# Mutating a minibinder against a Prymnesiophyceae SPRY domain protein

The target was a SPRY domain-containing protein from Prymnesiophyceae, and the sequence used may represent just one of its domains. The binding site was a patch of β-strands and neighboring loops, engaged by a 72-residue minibinder. Nothing here was measured: the structures were predicted, and every binding outcome was inferred from them.

Target sequence: MGCCWSSEPADDTPAPLPPVALSSQLCATEIKLEDRTISGTGSVLGDSAILQDKGYFEVTIRKAGAFAIGVAAKDCPLEGLLTPDKAATAWTVTSTQPGLPPLQEGDVIGCAIDQADYPVQVYFYKGSSLVHQMSGIRGEVFPAVSVADGASLVANFGQADYEHMPNGFGPLIRSVSML

Starting binder: MKRYILKVRKNKDENGKEKYVYILSEIDDDGAQEAVSVKNDSDSAEEALKKGKKYYDENLKDDDYSELEIEI

Modelled complex:
Amino acid sequence: MGCCWSSEPADDTPAPLPPVALSSQLCATEIKLEDRTISGTGSVLGDSAILQDKGYFEVTIRKAGAFAIGVAAKDCPLEGLLTPDKAATAWTVTSTQPGLPPLQEGDVIGCAIDQADYPVQVYFYKGSSLVHQMSGIRGEVFPAVSVADGASLVANFGQADYEHMPNGFGPLIRSVSML
Amino acid sequence: MKRYILKVRKNKDENGKEKYVYILSEIDDDGAQEAVSVKNDSDSAEEALKKGKKYYDENLKDDDYSELEIEI
Repeated sequence: MGCCWSSEPADDTPAPLPPVALSSQLCATEIKLEDRTISGTGSVLGDSAILQDKGYFEVTIRKAGAFAIGVAAKDCPLEGLLTPDKAATAWTVTSTQPGLPPLQEGDVIGCAIDQADYPVQVYFYKGSSLVHQMSGIRGEVFPAVSVADGASLVANFGQADYEHMPNGFGPLIRSVSML
Repeated sequence: MKRYILKVRKNKDENGKEKYVYILSEIDDDGAQEAVSVKNDSDSAEEALKKGKKYYDENLKDDDYSELEIEI
């Protein structure tokens, strides 16, 4: 029993799984996590792989600076920005990536991963508007964000209402390993 | 040889209004695609296609070393 305040035998019902959250374990040394707010320098992953067919999350730009938003493999390098030119370990949009519309404080960036069919696709939205797409994702991926140069982001893996979720997608669902 | 693909789809703009988006992507040796230009501001599929072709011609086309596939 880990809870001493219960007035009833509380151990006969399994606790529901907590929502997917930012991982304190898959997190660069100089990242500061305050609930869903990311600041400091480096990268952090969500604490669960995205295994559902159609998963979606949003990230709000809280403070300008250098950032990256997307998905990454568990073994991605955490101590810098996760840019797509670093290898096939990250699939992200960045604050300075050419060909994207300007990204500003208050913007909500949506990341939709579709792995119901191959090739696996990731779509990026600014509000309801599609702004970027990538394919060719291999292996398990995690939600991933990076900050540097004073940037701050707020992640929403489903803890709050989404601003713009594409039809057929759902919030991130924690994966559970069977023993 | 650099390979590109141009797709046109319906998509909502930032105000929720239906538009046509072109998605112009580079295709790597493994067949993976990554968008290099996306514009969601056209009122017809034909307009989006013309804009995407113009972007390719002006920014990506290399007389000897690029090709463009168009997916309708």

In the starting model, the binder's third strand paired with the target backbone through hydrogen bonds from Q33 to target S135 and from A35 to target Q133. Binder I23, E34 and V38 rested against target L130, M134 and V131, respectively. A script chose the mutations, and each trial was compared with the baseline, the best design up to that point. All mutations were in the binder.

## Trial 1: G16A and E34A

G16A with E34A scored far below the baseline. Binder G16, in the second strand, had only grazed target S128, while E34, in the third, had lain against target M134. The variant could not be placed confidently. Lost packing or lost glycine flexibility could have been responsible, and both mutations were dropped.

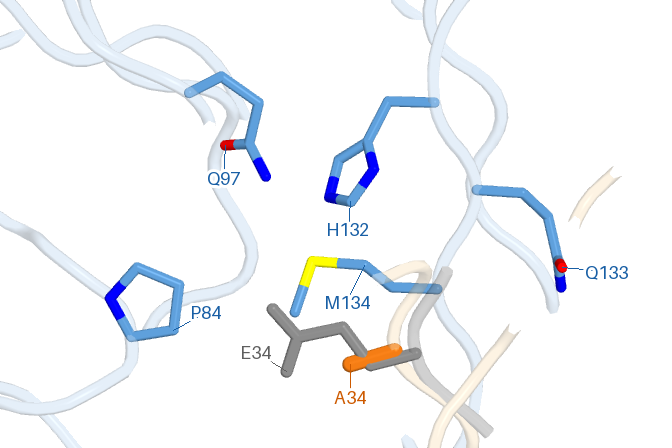
E34A near target H132 and M134, with the old side chain in gray, the new one in orange and target residues in blue. Only one of the repeated predictions is pictured each time, with dashes for its possible hydrogen bonds; the text goes by what most predictions agree on, which may be fewer bonds.

## Trial 2: R9M and A35S

The modelled interface improved with R9M and A35S. In the first strand, R9 had made no steady contact, and methionine brushed target Y123. Serine at 35 kept alanine's backbone pairing and packing with target Q133, adding hydrogen bonds to target H132 and the Q133 backbone. Its neighbors also gained hydrogen bonds, Q33 to target Q133 and E34 to target H132.

A small hydroxyl plausibly suited this polar strand edge, although neither mutation was tested alone. Both entered the baseline.

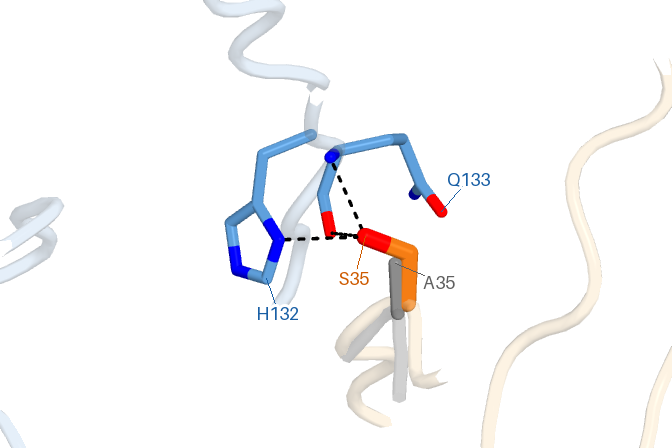
A35S beside target H132 and Q133.

## Trial 3: K7R

K7R was predicted to be helpful. Lysine, in the first strand, had only skimmed target Q121 and Q133, whereas arginine hydrogen-bonded to target Y123. The longer reach and broader guanidinium group probably made that bond possible. R7 was carried forward.

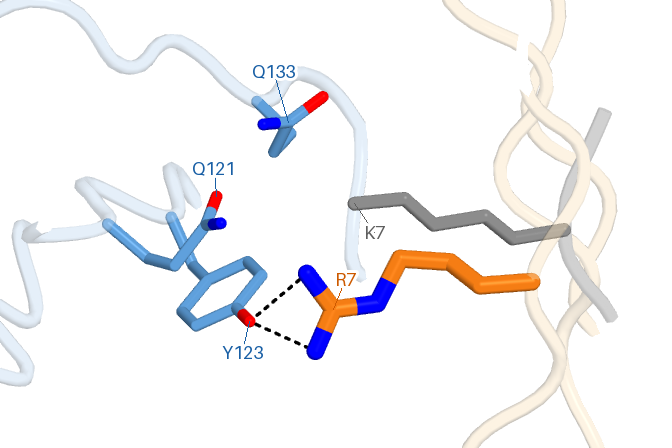
K7R among target Q121, Y123 and Q133.

## Trial 4: S25G

The calculation disfavored S25G. This second-strand serine had hydrogen-bonded to target Q133, and glycine made no lasting contact. Removing the hydroxyl was the likely cost, perhaps compounded by glycine's poor strand propensity. The baseline kept S25.

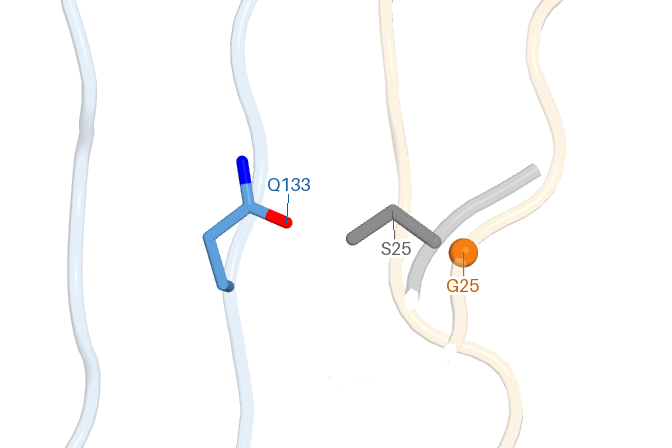
S25G opposite target Q133.

## Trial 5: E14D and I23E

Together, E14D and I23E gave a much poorer predicted binder. In the baseline, loop residue E14 hydrogen-bonded through its backbone to target S128, and second-strand I23 packed against target Y123, L130 and Q133. No reliable pose emerged for the variant. A carboxylate on this largely hydrophobic patch would be costly to desolvate, but E14D may also have contributed. Neither was kept.

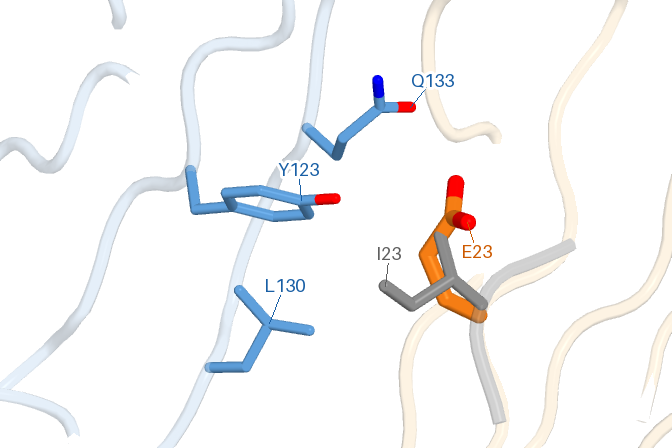
I23E facing target Y123, L130 and Q133.

## Trial 6: A32M

A32M scored below the baseline. The third-strand alanine had lightly touched target S135 and G136, and methionine packed against target W91 and G136. The contacts did not explain the decline, but they showed that extra packing need not improve a prediction. Alanine stayed.

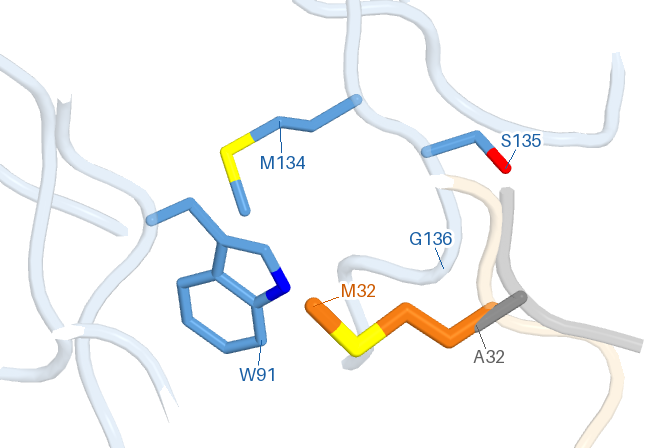
A32M near target W91, S135 and G136.

## Trial 7: R7M and E34Y

With R7M and E34Y, the modelled interface deteriorated. Methionine lay against target Q133 but lacked arginine's hydrogen bond to target Y123. Tyrosine preserved the packing on target H132 and M134, while hydrogen-bonding to target Q97 instead of H132. The new contacts apparently did not make up for the old ones, and the pair was discarded.

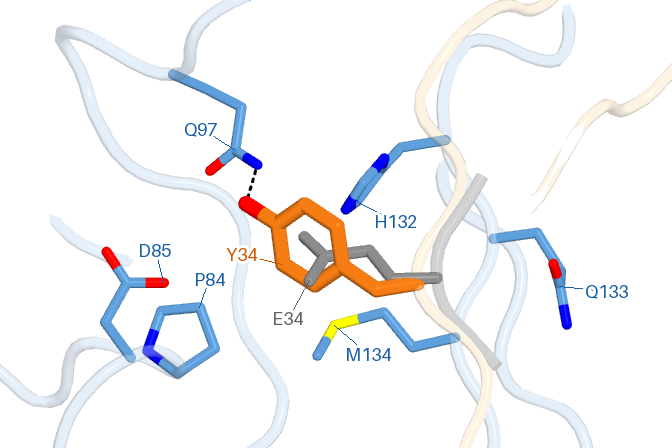
E34Y with target Q97, H132 and M134.

## Trial 8: D28Y and N40F

The combination of D28Y and N40F was predicted to be harmful. Second-strand D28 had been marginally in touch with target K86, and tyrosine found no steady partner. Loop residue N40 had contacted target S129 and L130 and hydrogen-bonded to the L130 backbone. Phenylalanine, which has no polar side-chain group, retained only the S129 packing.

Binder N11 also lost its hydrogen bond to the target S128 backbone, suggesting that this end of the interface had loosened. The baseline was unchanged.

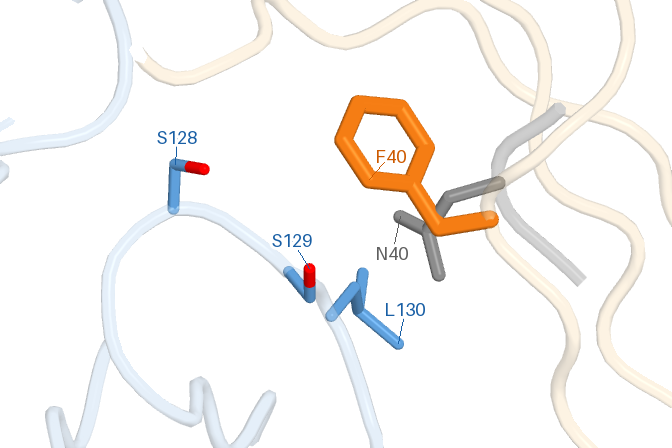
N40F alongside target S128, S129 and L130.

## Trial 9: K12R and Q33H

K12R plus Q33H was strongly disfavored by the calculation. First-strand K12 had brushed target S128, H164 and N167, and arginine brushed only S128. Histidine kept the backbone bonds to target S135 but lost glutamine's hydrogen bond to target Q133. The bond from binder N40 to the target L130 backbone also disappeared. These losses may have mattered, though the mutations' shares could not be separated. Both were dropped.

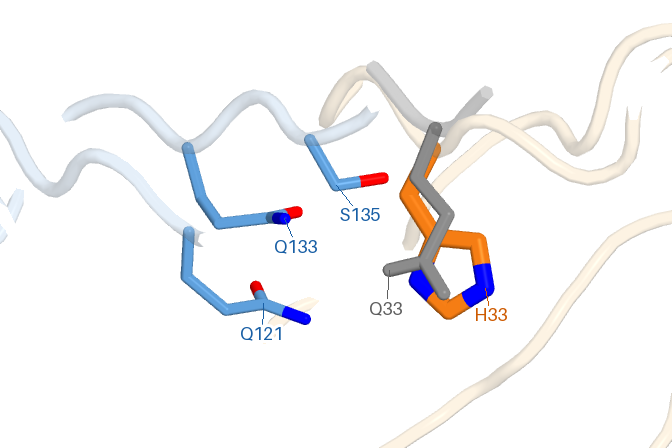
Q33H near target Q133 and S135.

## Trial 10: E34L

E34L alone scored far below the baseline. Glutamate had hydrogen-bonded to target H132 while packing against H132 and M134, and the leucine variant had no trustworthy pose. The position seemed to need reach and a polar tip. That would also fit the earlier paired trials, where the variant with Y34 held a pose and the one with A34 did not. E34 remained.

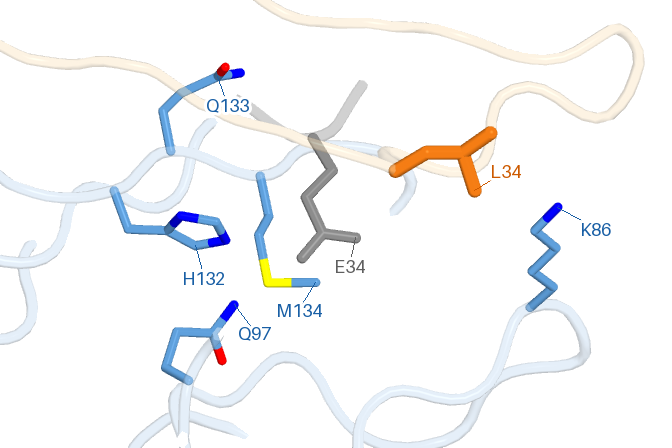
E34L laid onto the earlier design's pose, near target H132 and M134.

## Trial 11: R7K and M9Y

The modelled interface deteriorated sharply with R7K and M9Y. In the baseline, R7 hydrogen-bonded to target Y123 and M9 packed against it. Neither replacement held a steady contact, and binder Q33 lost its bond to target Q133. Losing the grip on Y123 was a likely cause, consistent with arginine's advantage in trial 3, though tyrosine's own effect was unresolved. R7 and M9 stayed.

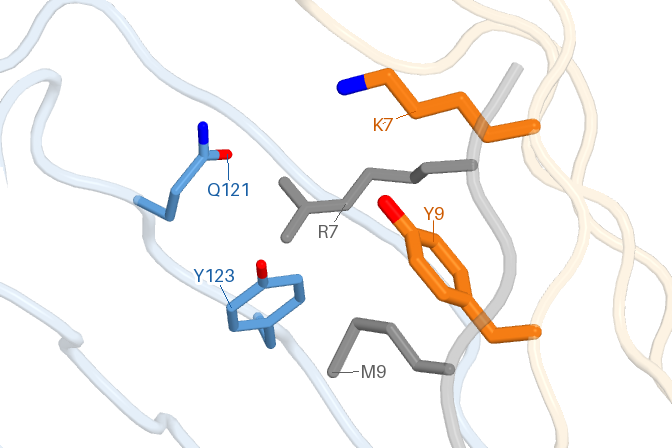
R7K and M9Y by target Q121 and Y123.

## Trial 12: S35Q

S35Q produced a far poorer predicted binder. Serine had sat within the strand pairing, hydrogen-bonded to target H132 and Q133, and with glutamine the binder's position became uncertain. Since alanine had also been accommodated here, the longer side chain probably lacked room. Serine was retained.

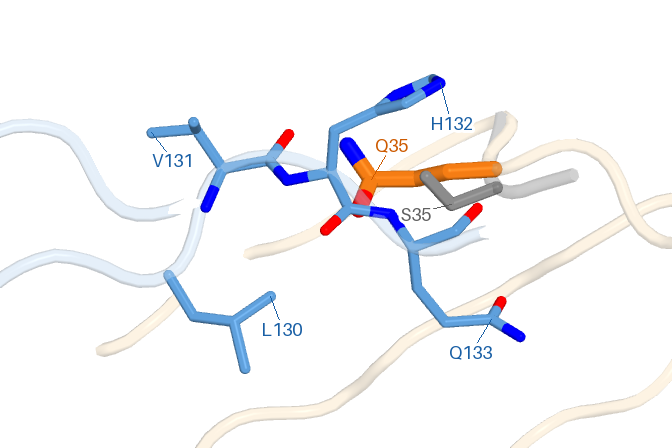
S35Q superimposed on the earlier design's pose, beside target H132 and Q133.

## Trial 13: Q33M

Q33M was predicted to be harmful. Methionine preserved the backbone bonds to target S135 and added packing there, but gave up the hydrogen bond to target Q133. Binder R7 gained a bond to Q133, while N40 lost its bond to the target L130 backbone. As with histidine, the backbone pairing survived, so the missing amide may have been the cost. The baseline kept Q33.

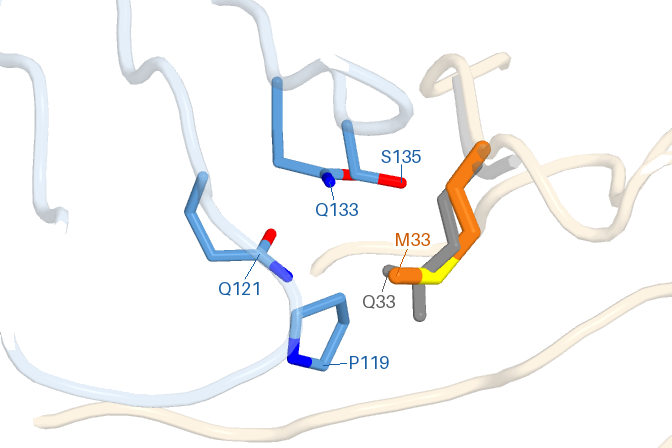
Q33M next to target Q133 and S135.

## Trial 14: S35T and V38Y

The calculation heavily disfavored S35T with V38Y. Binder S35 had bonded to target H132 and Q133, and V38, further along the third strand, had nestled against target L130 and V131. The variant yielded no confident complex. Both replacements added bulk, so either could have crowded the strand pairing. Neither was adopted.

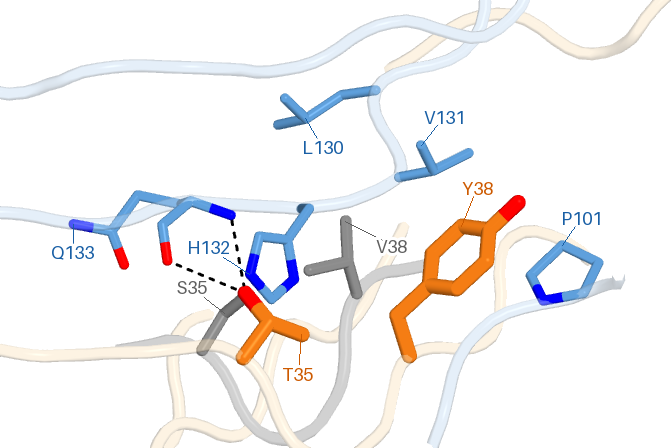
S35T and V38Y along target L130, V131, H132 and Q133.

## Trial 15: I72V

I72V was predicted to be harmless, scoring about level with the baseline. Neither side chain at the binder's C-terminus made steady contact with the target, which presumably explained the indifference. The mutation was not carried forward.

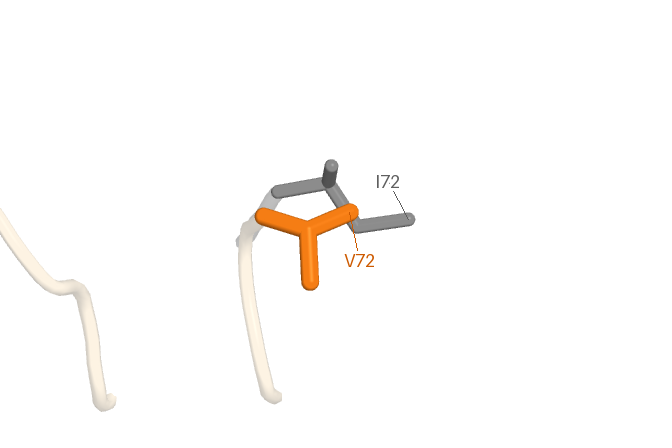
I72V, with no target residue close enough to be drawn.

## Trial 16: D13T and G31T

The variant with D13T and G31T scored far below the baseline. First-strand D13 had only grazed target S128, and third-strand G31 had done the same at target S135. Such light contacts did not account for the loss of a confident pose. A β-branched residue might have distorted the binder's backbone, particularly in place of glycine. Both were discarded.

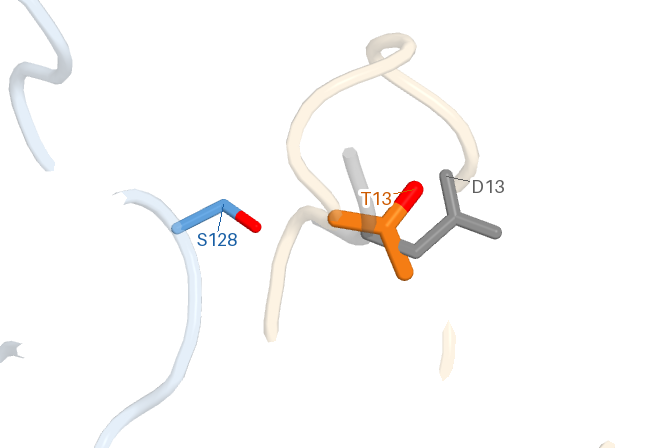
D13T placed on the earlier design's pose, near target S128.

## Trial 17: R7H and Q33E

R7H with Q33E made a poorer predicted binder. The shorter histidine lost arginine's hydrogen bond to target Y123 and made no steady contact. Glutamate retained the bonds to target Q133 and S135 and added packing on S135. The contacts pointed toward position 7, but a penalty from the new negative charge could not be excluded. Neither mutation was kept.

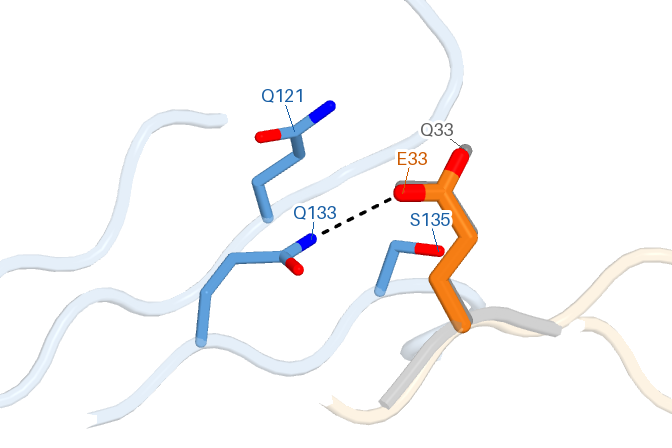
Q33E near target Q121, Q133 and S135.

## Final design

The best design was the one reached in trial 3, carrying K7R, R9M and A35S. It scored far above the starting binder, and its interface was predicted with confidence.

Final binder: MKRYILRVMKNKDENGKEKYVYILSEIDDDGAQESVSVKNDSDSAEEALKKGKKYYDENLKDDDYSELEIEI

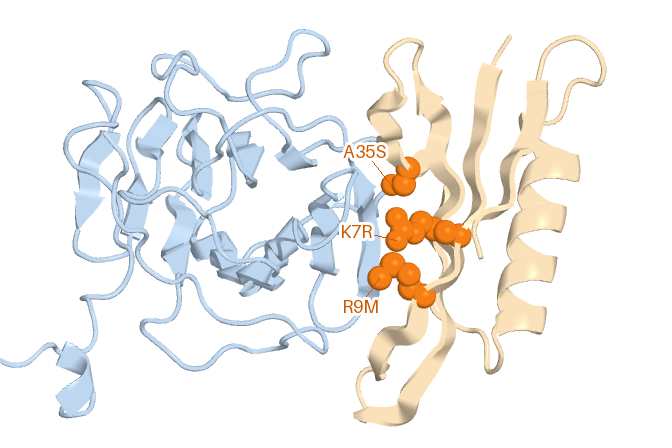
The final complex, with the target in pale blue, the binder in pale orange and the side chains that differ from the start as orange spheres.

## What the target wants from a binder

The predictions favored a binder strand paired with the target backbone at Q133 and S135, supported by polar side chains of the right size. These were glutamine at 33 for target Q133, glutamate at 34 for target H132 and M134, and a small serine at 35. From the neighboring strands, S25 hydrogen-bonded to target Q133 and R7 to target Y123.

The favored design also placed hydrophobic M9, I23 and V38 over target Y123, L130 and V131, with N40 bonding to the L130 backbone. Support for these residues came only from paired mutations.

The calculations argued against replacing the polar residues at 33 and 34 with hydrophobic ones, stripping the hydroxyl from 25, or adding bulk at 32 or 35. Less certainly, they discouraged a charge at 23, large rings at 9, 38 or 40, and replacing the glycines at 16 and 31.